Q: How does a nanobody grip a site crowded with charged side chains, with only a few nonpolar ones among them? The target is a bacterial S-adenosylmethionine tRNA ribosyltransferase, possibly just one domain of it.

Target sequence: MSEKRLREAILRLACERAPGKTICPSDAARAVGGDDWRDLMEAARDIARDLARAGDVEIMQRGEVIDPEAQWRGPIRIRARPR

Starting nanobody: QVQLVESGGALVQPGGSLRLSCAASGFTENIHVMRWYRQAPGKEREWVAAIIRRTGSTTYEDSVKGRFTISRDDARNTVYLQMNSLKPEDTAVYYCAASVIPFVIAEGIWRLRIHWGQGTQVTVSS

Structure prediction before any mutation:
Amino acid sequence: MSEKRLREAILRLACERAPGKTICPSDAARAVGGDDWRDLMEAARDIARDLARAGDVEIMQRGEVIDPEAQWRGPIRIRARPR
Amino acid sequence: QVQLVESGGALVQPGGSLRLSCAASGFTENIHVMRWYRQAPGKEREWVAAIIRRTGSTTYEDSVKGRFTISRDDARNTVYLQMNSLKPEDTAVYYCAASVIPFVIAEGIWRLRIHWGQGTQVTVSS
Repeated sequence: MSEKRLREAILRLACERAPGKTICPSDAARAVGGDDWRDLMEAARDIARDLARAGDVEIMQRGEVIDPEAQWRGPIRIRARPR
Repeated sequence: QVQLVESGGALVQPGGSLRLSCAASGFTENIHVMRWYRQAPGKEREWVAAIIRRTGSTTYEDSVKGRFTISRDDARNTVYLQMNSLKPEDTAVYYCAASVIPFVIAEGIWRLRIHWGQGTQVTVSS
């Protein structure tokens, strides 16, 4: 259940940003989980990877687009991918 | 499915004003953000303004802030771009775009899609 809500939140929040602007996974986690948002962080990162594999978003780190199949460490950003 | 039709483009003198309209039809319930873009000859398309359906919040590209205003009429499914203090560098084809998040039944998931209008020509010239 949280997975579906997190997916919807990531897509909504990312598409609401100006072109080229990003969100972080915590933006979606907070929108869904409120005060319990930290419990959703691992799921939010996993869902962002799935969305990047599907072509709906890009995962960014230090200003660069990251291959969704790669392993990464540290904070990521999420950008809507216009089609 | 979602269709967008822009109108209101015209030839106008520098310093003039113009109001563009973007009428949305079809499955408009899935629209989350409406945006205006523009493309001048020989240039890449650039974002101009956005309005978020859920909140009504608006954002603008720096060069148009204070001169352009995006607004909406939900009853008519129409978004407007009021353009004041027009300059020659505002000359472009203006496009309306809708970001939608439909549930794709065949895939069983939500997807992100962008629908574009055909464009309307704005020319600012003496």

A: It has to cover nonpolar surface while leaving charged groups either paired or exposed to water. All structures and changes in binding described here are predicted, not measured. Numbering runs sequentially along each chain, with no antibody scheme. Each variant is made from, and compared with, the working design, meaning the best so far.

Q: What does R111N do in CDR3?

A: It ranks far worse than the start. The arginine forms a salt bridge with target D56 and a hydrogen bond to the backbone of target A54. Short, neutral asparagine probably cannot replace these links, and the variant has no reliably predicted placement.

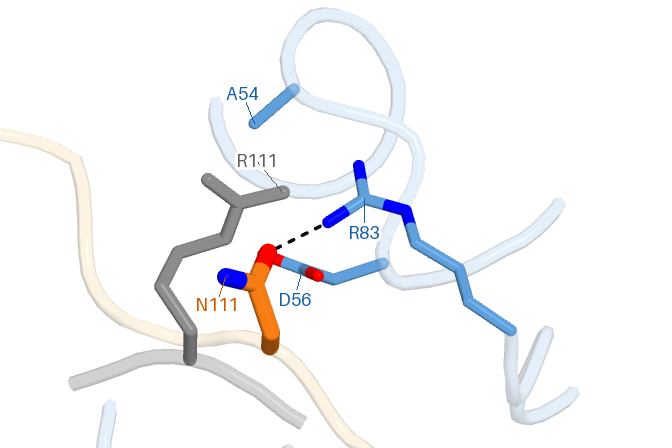
R111N beside target A54, D56 and R83, with the old side chain gray, the new one orange and target residues blue. Here and below, any dashes link polar atoms that lie close in one sampled model; the discussion ignores those that don't recur across predictions.

Q: And R35I in CDR1 together with L112H in CDR3?

A: The pair underperforms badly in silico. Binder R35 hydrogen-bonds to the target backbone at C15 and R17, while L112 nestles against target C15, D56 and A80. The edits remove a hydrogen-bond donor and make a nonpolar contact polar. No convincing complex emerges, and either edit could be responsible.

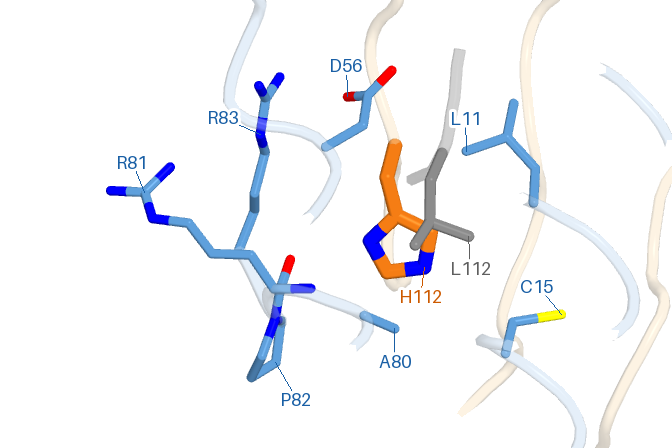
L112H laid onto the earlier design's pose, near target C15, D56 and A80.

Q: How does V33Q fare in CDR1?

A: It ranks far worse. Valine lies against target C15 and E16, whereas with glutamine the docking becomes uncertain. A longer, polar side chain may not fit so close to the helix.

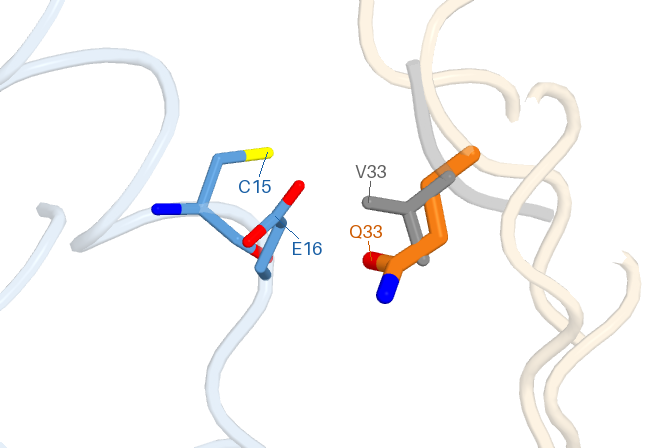
V33Q next to target C15 and E16.

Q: What about R35K, which keeps the charge?

A: It ranks worse, with no dependable binding mode. Arginine's flat guanidinium group can donate hydrogen bonds to several backbone carbonyls while the side chain rests on target P19. Lysine's charge alone seems an incomplete substitute.

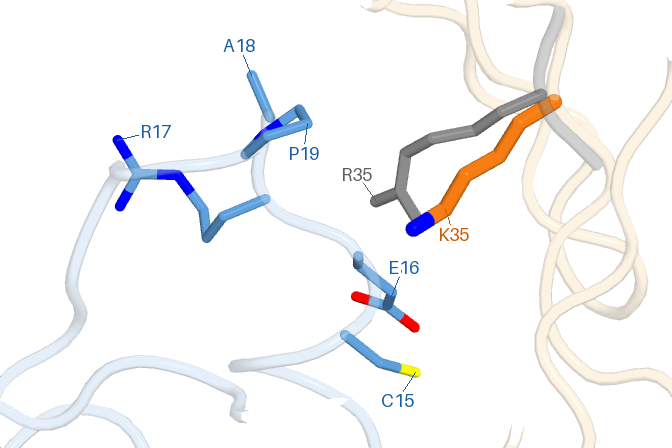
R35K beside the target stretch from C15 to P19.

Q: And L112E?

A: This variant underperforms by a wide margin in silico and cannot be placed with confidence. Glutamate would bring a negative charge into leucine's spot by target C15 and A80, probably at the cost of shedding water and repelling target D56.

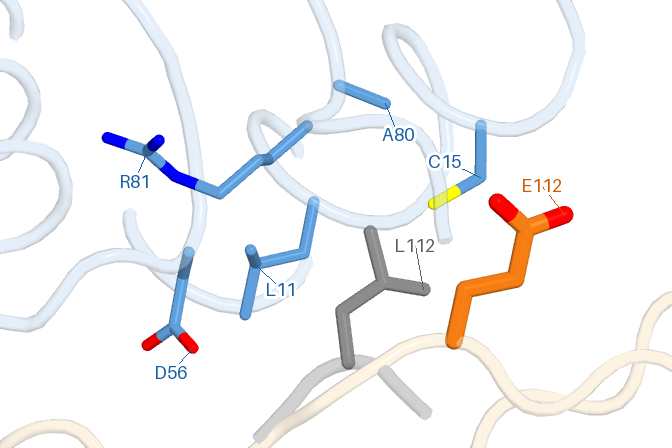
L112E among target L11, C15, D56 and A80.

Q: What happens with the charge reversal R111E?

A: It ranks worse. An acid cannot keep arginine's salt bridge to target D56, and the modelled complex is unreliable. Neutral asparagine loses more ground, though, so charge alone does not explain this position.

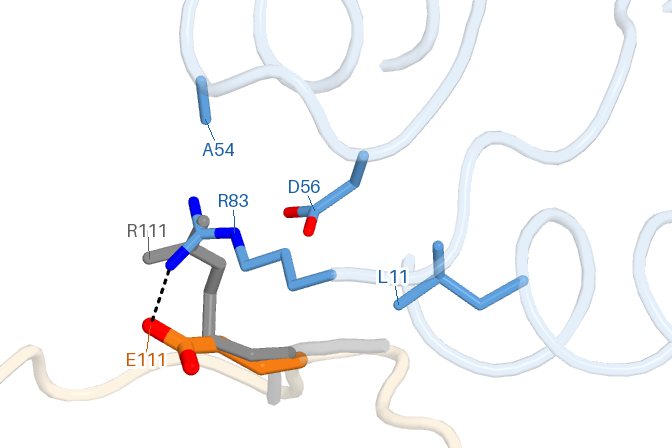
R111E near target A54, D56 and R83.

Q: What does W110F do in CDR3?

A: It outperforms the start in silico and becomes the working design. Tryptophan touches target E8, while phenylalanine lies along K4, R7 and E8 and adds a backbone hydrogen bond with R7. Binder F103 also reaches target K4, although framework W47 leaves target A18. The smaller ring may let the loop settle against the helix.

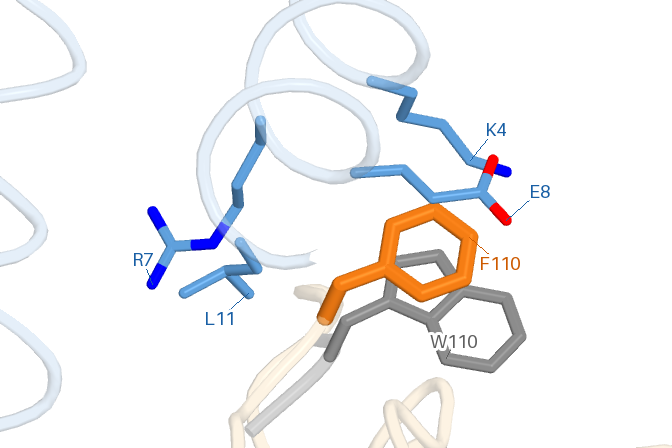
W110F alongside target K4, R7, E8 and L11.

Q: How about S99I with I109L, both in CDR3?

A: Together they rank far better, and both carry forward. Serine 99 meets only target C15, but isoleucine spans C15 and P82, plausibly filling a nonpolar gap. Position 109 gives up its contact with target R7. Elsewhere, binder H32 gains a hydrogen bond to target E16, and F110 loses its hydrogen bond with target R7 and its contact with E8. Neither edit appears alone, so the gain belongs to the pair.

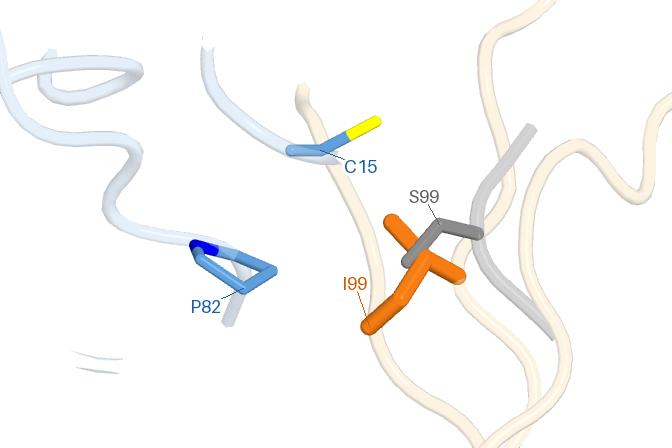
S99I with target C15 and P82.

Q: What if F110W now restores the tryptophan?

A: It ranks about level, so F110 stays. In this comparison phenylalanine touches target L11, and tryptophan reaches both L11 and R7. The added contact brings no clear benefit, and phenylalanine's earlier advantage seems to depend on the surrounding loop.

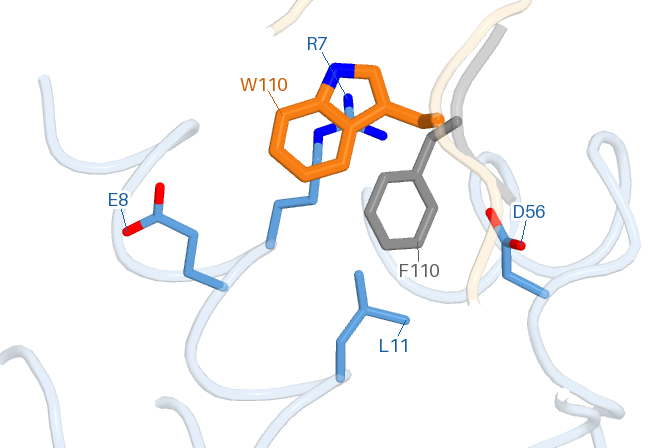
F110W near target R7, E8 and L11.

Q: And I114V, further along CDR3?

A: Valine underperforms in silico. Both side chains rest on target P82 and R83, so the contacts do not explain the drop. Being a carbon shorter, valine may simply cover them less well.

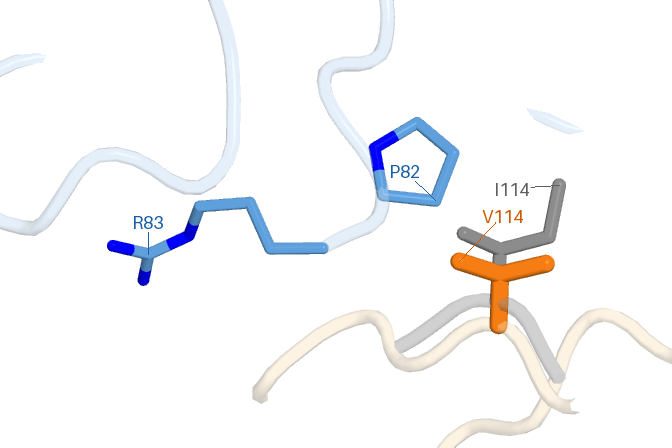
I114V beside target P82 and R83.

Q: What comes of H32Q in CDR1?

A: It ranks better and joins the working design. Histidine presses on target R12, C15 and E16 and hydrogen-bonds to E16, whereas glutamine only grazes R12 and C15. However, binder R54, F103 and L109 gain contacts with target R12, K4 and R7 respectively, while framework Y37 loses target P19. Removing the rigid ring may help other residues seat along the helix.

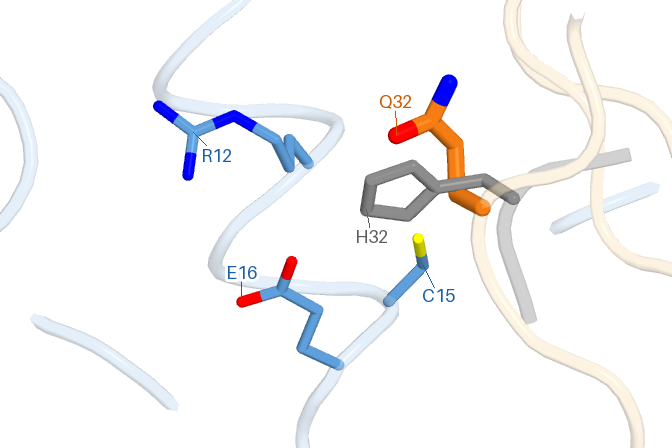
H32Q facing target R12, C15 and E16.

Q: How does R54P do in CDR2?

A: It ranks worse. Arginine forms a salt bridge with target E16 and lies against target R12 despite their like charges. Proline makes no lasting contact and may also distort the loop. Binder Q32 picks up a hydrogen bond to E16, apparently without making up the loss.

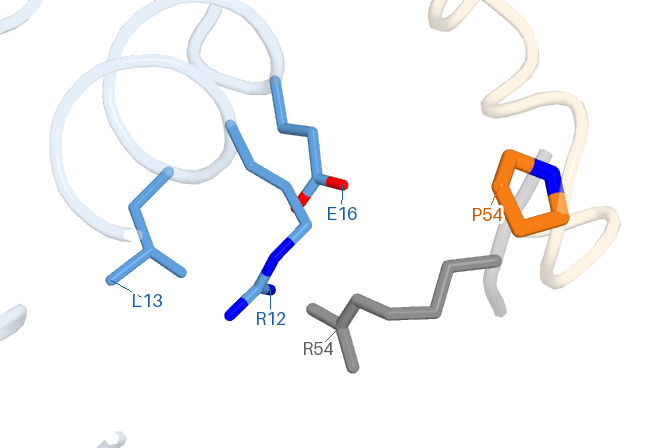
R54P near target R12, L13 and E16.

Q: And adding a hydroxyl with F110Y?

A: Tyrosine underperforms phenylalanine in silico. The ring's contacts shift from target K4 and E8 in the current working design to R7 and L11. Binder F103, L109 and R111 all lose packing, suggesting that accommodating the hydroxyl displaces CDR3.

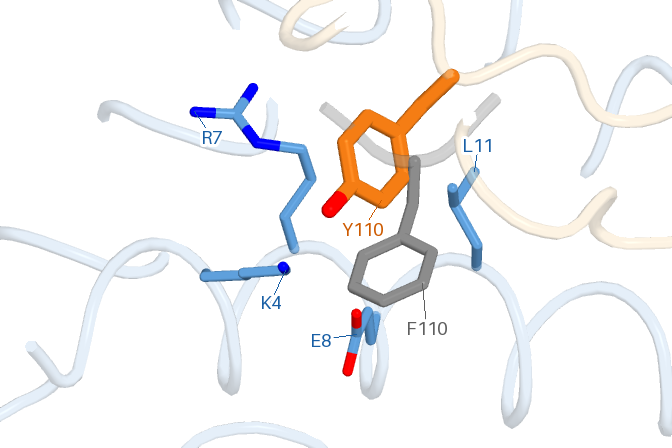
F110Y alongside target K4, R7, E8 and L11.

Q: What does R35E do?

A: It ranks far worse, leaving no trustworthy arrangement of the two chains. Arginine donates a hydrogen bond to the backbone of target C15. Glutamate cannot, and would probably point negative charge at a carbonyl oxygen.

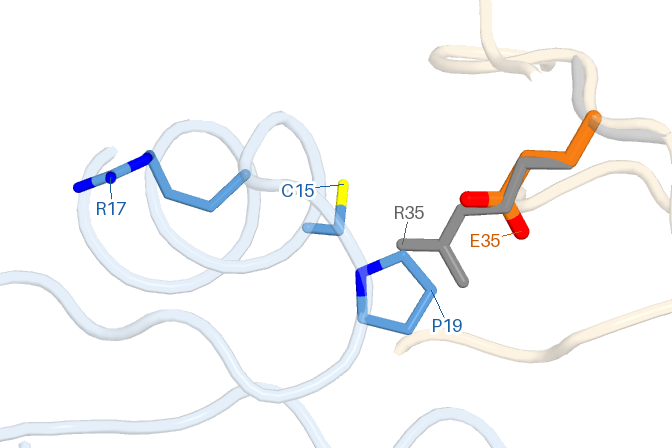
R35E overlaid on the earlier design's pose, with target C15, R17 and P19.

Q: What about Q32G combined with L109R?

A: The combination underperforms heavily in silico. Glycine drops glutamine's light touch on target R12 and C15, and arginine loses leucine's contact with target R7. Binder F103 and F110 also leave target K4. A floppier CDR1 or repulsion from R7 could contribute, but the effects cannot be separated.

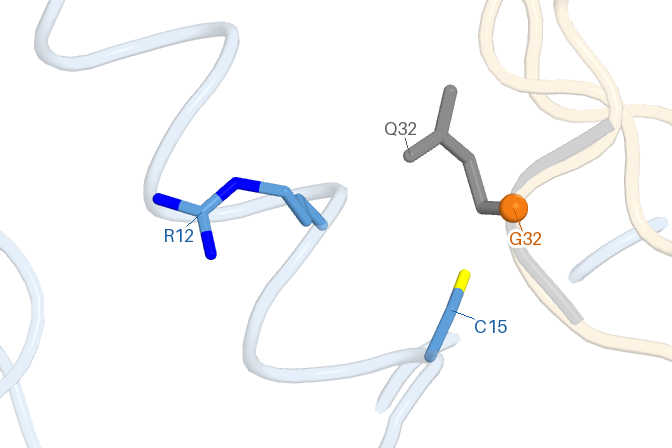
Q32G beside target R12 and C15.

Q: And R35M with R113H in CDR3?

A: This variant ranks far worse. Methionine makes no stable contact, forfeiting the hydrogen bond to target C15. Binder R113 by now forms a salt bridge with target D56, whereas histidine merely brushes target P82 and R83. The other variants at 35 make R35M a likely contributor, but the share due to R113H is unknown.

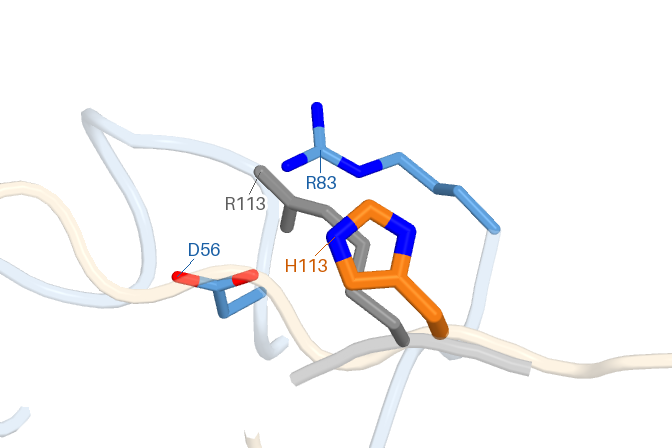
R113H near target D56 and R83.

Q: How does I114F compare?

A: It ranks worse. Isoleucine covers target P82 and R83, and its backbone hydrogen-bonds to that of R83. Phenylalanine keeps only P82. Since valine also falls short, this position seems sensitive to both size and shape.

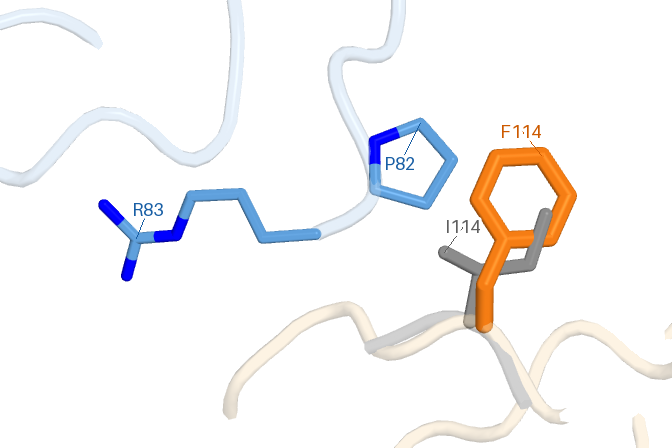
I114F with target P82 and R83.

Q: What happens with I52T in CDR2?

A: Threonine underperforms in silico. It still touches target E16, but binder V33 loses its contact with that glutamate and binder R54 loses its salt bridge. Isoleucine's bulk may help hold E16 where those residues can reach it.

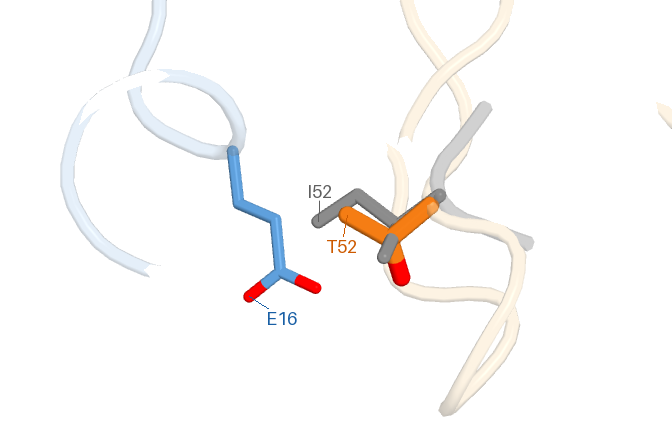
I52T next to target E16.

Q: And R35W together with F110D?

A: They rank far worse. Tryptophan keeps the contact with target P19 but loses the hydrogen bond to target C15. Aspartate leaves target K4 and E8 and only skims D56, another acid. Either the lost bond or the lost aromatic packing could account for the drop.

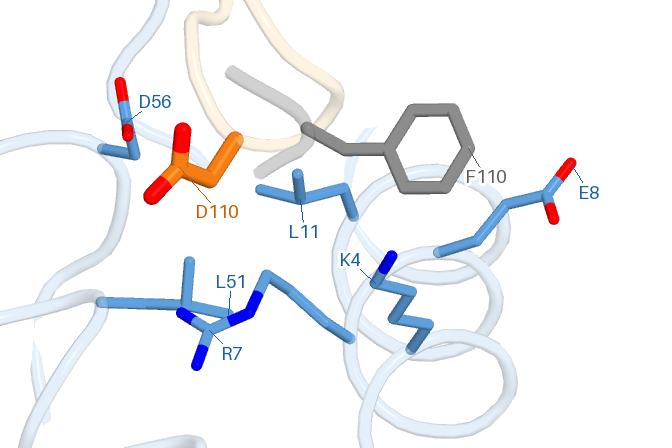
F110D with target K4, R7, E8 and D56.

Q: Which design ranks best overall?

A: The one carrying H32Q, S99I, I109L and W110F. It ranks far better than the start, and its interface is predicted with confidence.

Final sequence: QVQLVESGGALVQPGGSLRLSCAASGFTENIQVMRWYRQAPGKEREWVAAIIRRTGSTTYEDSVKGRFTISRDDARNTVYLQMNSLKPEDTAVYYCAAIVIPFVIAEGLFRLRIHWGQGTQVTVSS

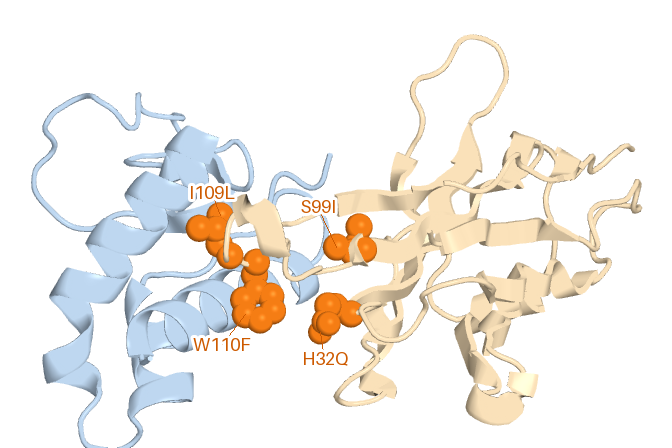
The whole final complex, with the target pale blue, the binder pale orange and side chains that differ from the start as orange spheres.

Q: So what does this target want from a binder?

A: The predictions favor a nonpolar center flanked by arginines. Binder V33, I99, I101, L112 and I114 cover the surface around target L11, C15 and P82, and I52 sits against target E16. Around them, binder R35 bonds to the target backbone at C15, R54 pairs with target E16, and R111 and R113 pair with target D56.

On the binder, they also favor glutamine over histidine at 32, and phenylalanine at 110, where tryptophan can be comparable depending on its neighbors. I99 and L109 are supported only as a pair. The predictions argue against replacing the arginines at 35, 54 or 111, putting polar side chains at 33, 52 or 112, adding a hydroxyl to the ring at 110, or making 114 smaller or bulkier than isoleucine.